# Mutating a helical minibinder against a Thermoproteaceae peroxiredoxin

The starting design was a 68-residue minibinder whose two helices lay against a largely nonpolar surface of a peroxiredoxin family protein from Thermoproteaceae.

Target sequence: MADKISMIVFTGTDDKMIPVGVISQAAAALGYEVYIFFTGWAMFKLLKQPMGEVWPKEFEGMVPKLKEGMARLKAPSWKDMLKQAKSMGAKVYVCSMMAEAAGLKKEDFDPTLVDDVVGVTTFLEQAKGGQVLFI

Starting binder sequence: SERLERRLWREFRRAKAAVRRFIRVRRETGGDPNDPRYQRAFARMERRMTRFNRAFKAFMMDEVRRMQ

This is the structural model for those sequences.
Amino acid sequence: MADKISMIVFTGTDDKMIPVGVISQAAAALGYEVYIFFTGWAMFKLLKQPMGEVWPKEFEGMVPKLKEGMARLKAPSWKDMLKQAKSMGAKVYVCSMMAEAAGLKKEDFDPTLVDDVVGVTTFLEQAKGGQVLFI
Amino acid sequence: SERLERRLWREFRRAKAAVRRFIRVRRETGGDPNDPRYQRAFARMERRMTRFNRAFKAFMMDEVRRMQ
Repeated sequence: MADKISMIVFTGTDDKMIPVGVISQAAAALGYEVYIFFTGWAMFKLLKQPMGEVWPKEFEGMVPKLKEGMARLKAPSWKDMLKQAKSMGAKVYVCSMMAEAAGLKKEDFDPTLVDDVVGVTTFLEQAKGGQVLFI
Repeated sequence: SERLERRLWREFRRAKAAVRRFIRVRRETGGDPNDPRYQRAFARMERRMTRFNRAFKAFMMDEVRRMQ
């Protein structure tokens, strides 16, 4: 297998965005080709004006404590980690089919995060020969 | 698979229609989330998008499995 990691991101909850950032940044730093395909509810996290934070209900009461800890450690946001991965060659895509269904166009997404809106076939051809993670 | 792909396209068309309806209803109600017309159109859109997302996930998982 090539040194390639591709992530298909479906879940739009903020707890899932953290591993997307961590894995993409770490893999890019190790010289992997990194491709990230945002679809489903996750693509809404990449809007210029995102819908806000969504956390699993069972952990909602712990979120302020988590944020205090992250702030104390000066941990980068998942968006910062993604931008770092992109600076090292990672590519971030939004699913064209899902965007079309939702009535969204490329210009609705944050251009500092999104490289392009692409189809499933384009993504799968890029993902060939590497590891594929579903998040 | 052809079966999963047909399901995907059906759910896509239905989801797109529900979103278009919600956009129209949102305009007609002035974006008032307390209007029953707004609430019904939003709920329908949410259900259709959920079904489409599930169909998409099933299709993608099958395609990735076949690729490997």

On the binder's first helix, Leu8, Trp9 and Phe12 gathered around target Met97, Lys16 formed a salt bridge with target Glu100, and Val19 met target Ala102. On the second, Met49 touched target Trp41, while Phe52 and Phe56 covered target Met97 and Met98. Further along, binder Met60, Met61 and Val64 reached the target's strands.

All structures and binding effects described here were predicted by computation, and none was measured experimentally. Each mutant was built on and compared with the baseline, the best design up to that point.

## A15M + M61W

A15M + M61W gave a poorer predicted binder. Binder Ala15 had grazed target Ala101, and Met61 had rested on target Phe134. The mutant could not be placed reliably. Either larger side chain may have crowded the interface, but their effects could not be separated.

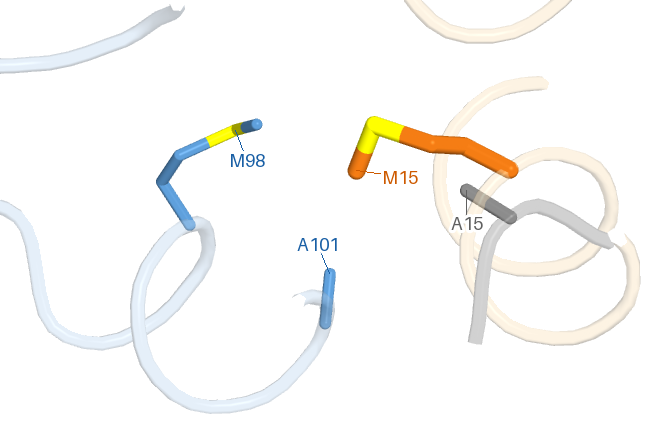
A15M beside target Met98 and Ala101, with the old side chain in gray, the new one in orange and target residues in blue. Each close-up shows one of several predicted models, with close polar atoms joined by dashes; the text follows the consensus of the predictions, so the two can differ.

## M61Q

M61Q left predicted affinity about the same and was not kept. Glutamine lay against target Phe134 as methionine had, suggesting that this contact could tolerate a polar side chain of similar length.

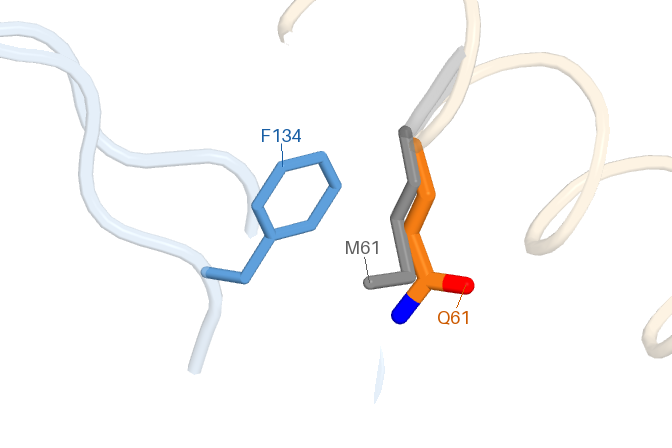
M61Q next to target Phe134.

## K16E + F56Y

K16E + F56Y was expected to reduce affinity. Binder Lys16 had paired with target Glu100, and Phe56 had sat among target Phe10, Cys95, Met97, Met98 and Val120. No dependable arrangement emerged for the mutant. Repulsion between glutamates, burial of a tyrosine hydroxyl, or both could have been responsible.

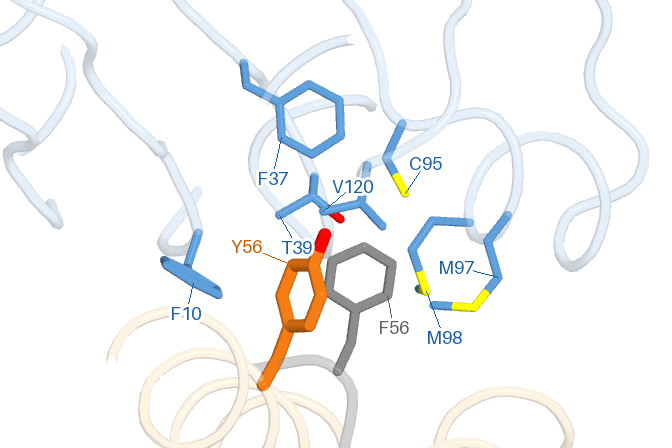
F56Y among target Phe10, Phe37, Thr39, Cys95, Met97, Met98 and Val120.

## F12Y + M67Q

The predicted effect of F12Y + M67Q was negative. Binder Phe12 had contacted target Met97, Glu100 and Ala101, while Met67 had lain along target Leu124, Ala127 and Lys128. The new contacts were uncertain. Both mutations added polar groups, which are costly to withdraw from water, but neither could be singled out.

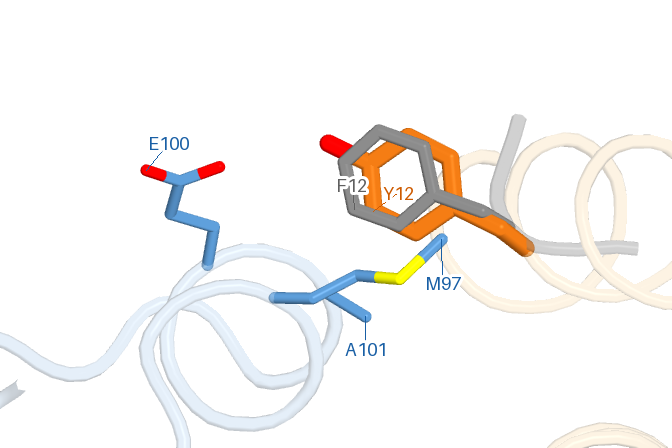
F12Y with target Met97, Glu100 and Ala101.

## F12W + M67Y

F12W + M67Y made a poorer predicted binder. Bulkier aromatics replaced the side chains that had met target Met97 and Leu124, respectively, and the complex could not be modelled with confidence. Shape may have been the problem at either site.

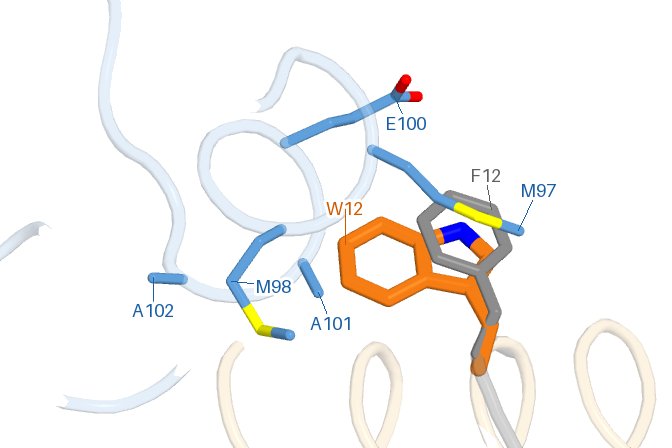
F12W laid onto the earlier design's pose, with target Met97, Met98, Glu100, Ala101 and Ala102.

## M49F

M49F was expected to enhance affinity and became the baseline. Methionine had reached only target Trp41, whereas phenylalanine kept that contact and added target Phe44, Met98 and Ala102. The broad, rigid ring probably filled a hydrophobic pocket that the slimmer methionine had left partly empty.

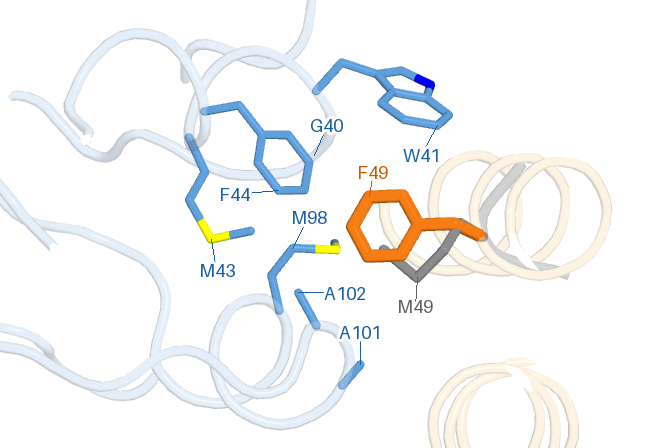
M49F among target Gly40, Trp41, Met43, Phe44, Met98, Ala101 and Ala102.

## A15F

A15F produced a far poorer predicted binder. Alanine had only brushed target Ala101, and the mutant had no trustworthy placement. Together with the earlier mutant containing A15M, this suggested a tight gap, since a light contact need not mean spare room.

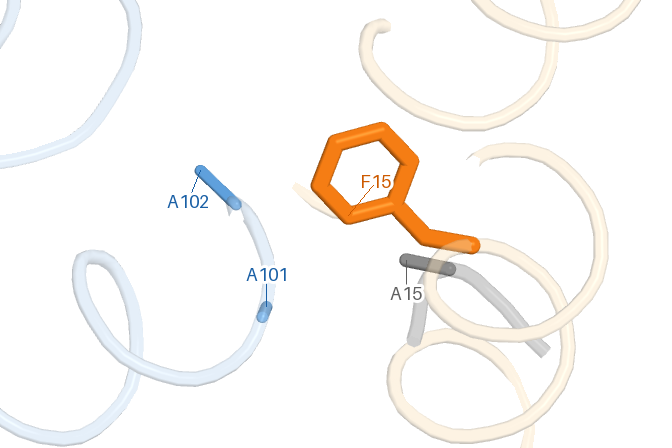
A15F near target Ala101 and Ala102.

## K16G

The predicted effect of K16G was strongly negative. Glycine removed the side chain that had bridged to target Glu100 and leaned on Ala101, and the binding geometry became uncertain. Its flexible backbone may also have destabilized the binder's first helix.

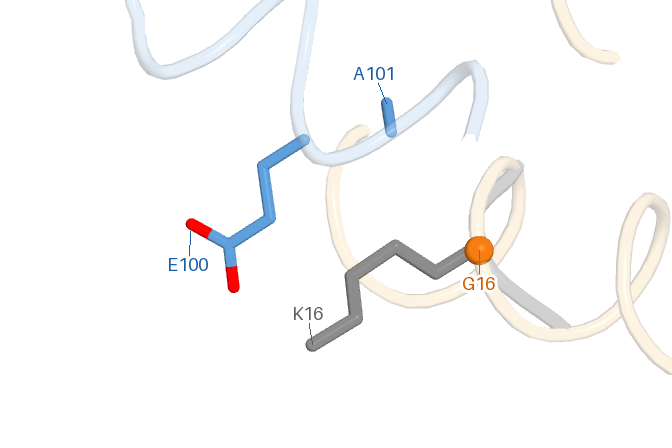
K16G superimposed on the earlier design's pose, with target Glu100 and Ala101.

## V19I

V19I was expected to reduce affinity. Isoleucine still touched target Ala102, but binder Phe49 lost its contact with that residue, and binder Lys16 no longer packed against target Glu100. The extra carbon may have nudged these neighbours away from the target.

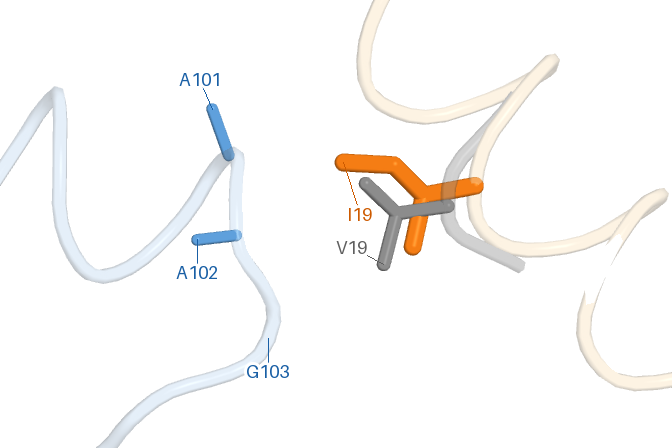
V19I beside target Ala101, Ala102 and Gly103.

## F52D

F52D gave a much poorer predicted binder. The ring had covered target Met97, Met98 and Ala101, and no reliable complex was obtained with aspartate. A short, charged side chain probably sacrificed that coverage while finding no partner on the nonpolar patch.

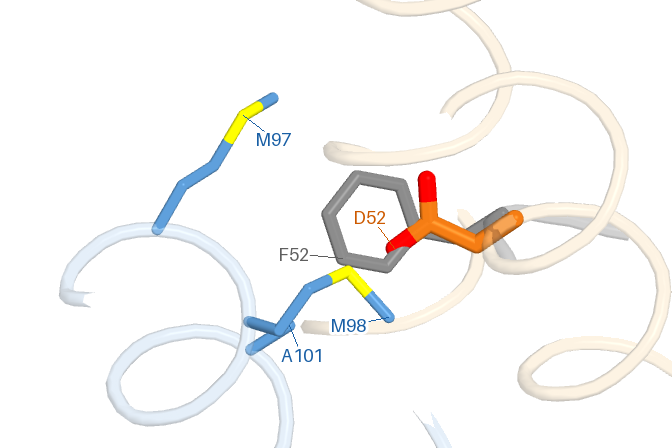
F52D facing target Met97, Met98 and Ala101.

## V64A

V64A was expected to reduce affinity sharply. Valine had sat on target Val132 and Phe134, while the mutant's placement was unresolved. Alanine was probably too short to cover this hydrophobic strand.

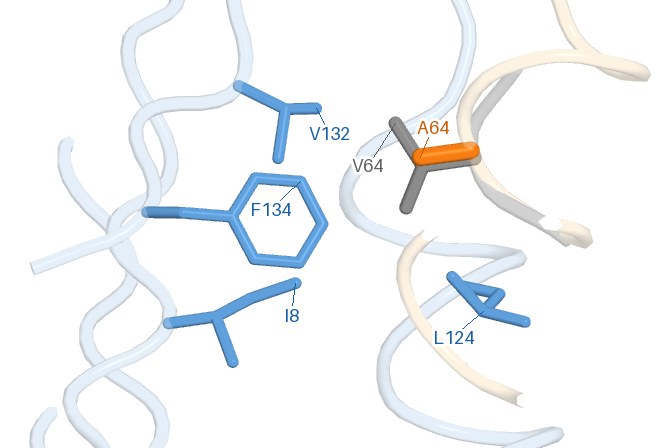
V64A laid onto the earlier design's pose, with target Ile8, Leu124, Val132 and Phe134.

## Q68M

Q68M had a large negative predicted effect. The binder's terminal glutamine had made only glancing contact with target Gly130 and Val132, and the mutant could not be positioned with confidence. The contacts did not explain so large a loss.

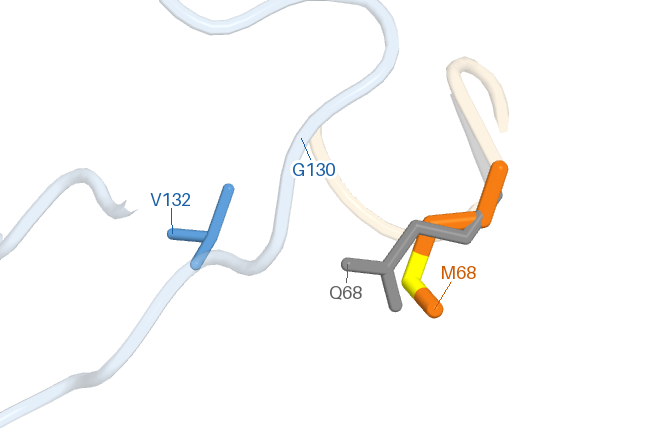
Q68M near target Gly130 and Val132.

## F56M

F56M made a better predicted binder and joined M49F in the baseline. Methionine retained the ring's contacts with target Phe10, Met97, Met98 and Val120 but gave up Phe37, Thr39 and Cys95. Binder Lys16 also lost its packing against target Glu100, although the salt bridge remained. A flexible chain may have fitted this hollow with less strain than an aromatic ring, which would also agree with the mutant containing F56Y.

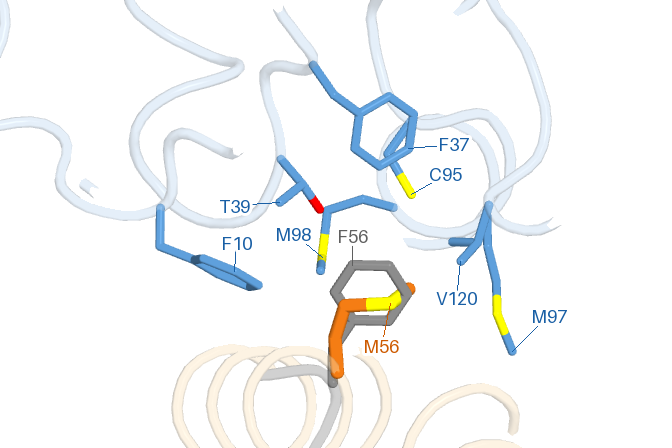
F56M among target Phe10, Phe37, Thr39, Cys95, Met97, Met98 and Val120.

## K16Y

K16Y was expected to reduce affinity greatly. Lysine had paired with target Glu100 and touched Ala101, whereas tyrosine's contacts could not be assigned. Every mutant lacking this lysine had fared worse, pointing to a role for its positive charge.

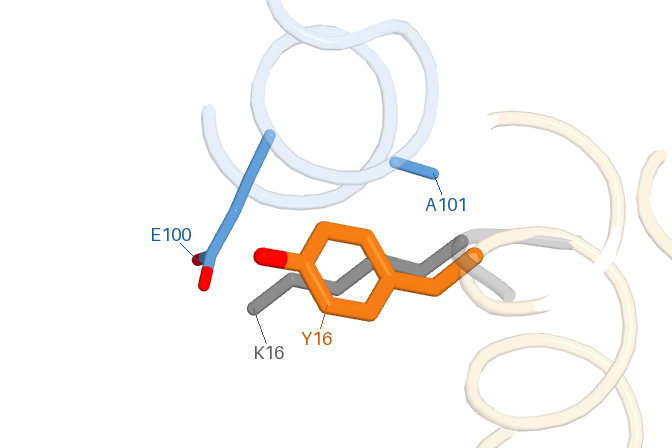
K16Y superimposed on the earlier design's pose, with target Glu100 and Ala101.

## E46M + M60L

The predicted effect of E46M + M60L was positive, and both mutations entered the baseline. Binder Glu46 had scarcely reached target Trp41, but methionine settled against it. Binder Met60 had contacted target Ile8, Phe37, Val120 and Phe134, of which leucine kept only Phe134.

Elsewhere, binder Asn53 gained a contact with target Phe10 and a hydrogen bond to the backbone of target Trp41. Binder Lys16 regained its packing against target Glu100, while Val64 lost touch with target Phe134. Better coverage of the tryptophan or a small shift of the helix may have helped, but neither mutation was tested alone.

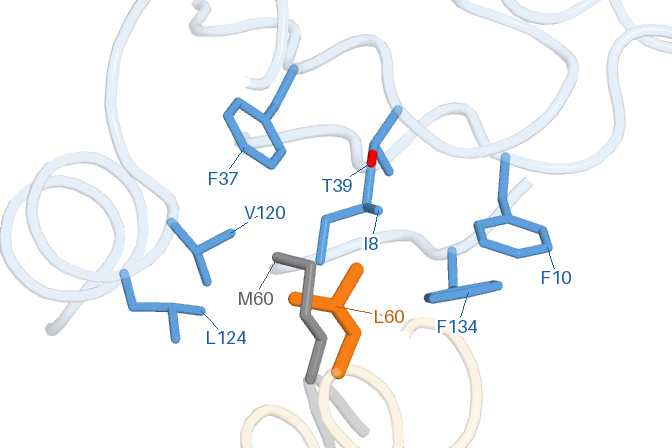
M60L with target Ile8, Phe10, Phe37, Thr39, Val120, Leu124 and Phe134.

## F49L

F49L yielded a poorer predicted binder. Phenylalanine had contacted target Trp41, Phe44, Met98, Ala101 and Ala102, but leucine reached only Trp41. Like the original methionine, it was hydrophobic yet apparently unable to fill the pocket.

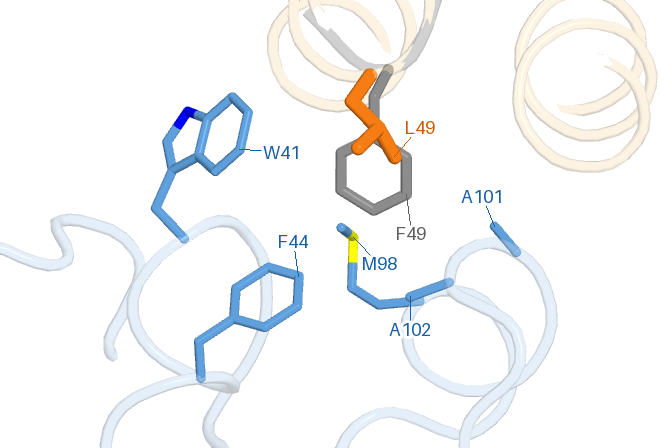
F49L among target Trp41, Phe44, Met98, Ala101 and Ala102.

## F49Y

F49Y had a strongly negative predicted effect. Tyrosine kept all of phenylalanine's contacts and added a hydrogen bond to the backbone of target Met98. Binder Phe59 gained a contact with target Leu124, but Val19 parted from target Ala102 and Asn53 from target Met98. Burying and accommodating the hydroxyl probably cost more than its hydrogen bond returned.

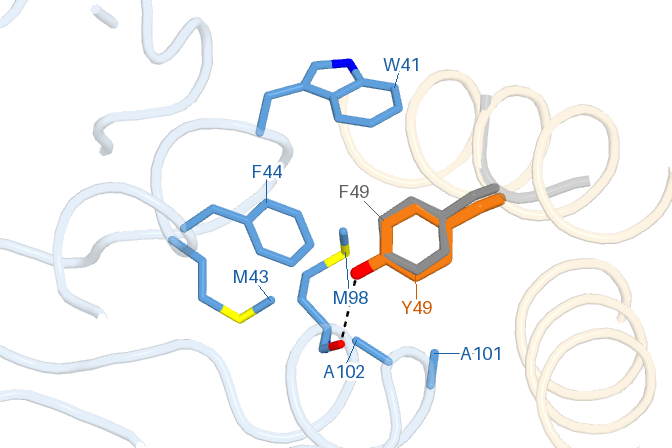
F49Y among target Trp41, Met43, Phe44, Met98, Ala101 and Ala102.

## The final design: E46M + M49F + F56M + M60L

The best design carried E46M + M49F + F56M + M60L. It was a far better predicted binder than the start, and its interface was modelled with confidence.

Final binder sequence: SERLERRLWREFRRAKAAVRRFIRVRRETGGDPNDPRYQRAFARMMRRFTRFNRAMKAFLMDEVRRMQ

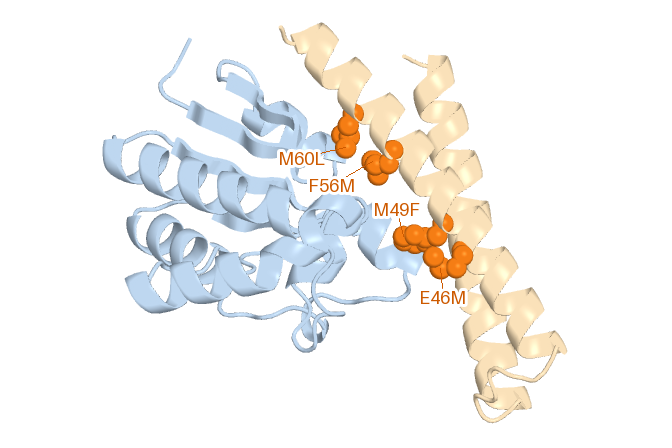
The whole final complex, with the target in pale blue, the binder in pale orange and the side chains that differ from the start as orange spheres.

## What this target wanted from a binder

The predictions favored closely fitted nonpolar side chains along the binder's second helix: phenylalanine at 49 for the pocket beside target Trp41 and Phe44, phenylalanine at 52 over target Met97 and Met98, flexible methionine at 56, and valine at 64 against target Val132. Binder Met46 and Leu60 were favored as a pair, while position 61 tolerated glutamine.

On the first helix, they favored keeping Lys16 opposite target Glu100, a small alanine at 15 and valine at 19. Support for retaining binder Phe12 and Met67 came only from double mutants.

They disfavored extra bulk at binder positions 15 and 19, loss of the positive charge at 16, aspartate at 52, a shorter side chain at 64 and, for unclear reasons, methionine at 68. At 49, they argued against both losing the ring and adding a hydroxyl, even one that formed a hydrogen bond.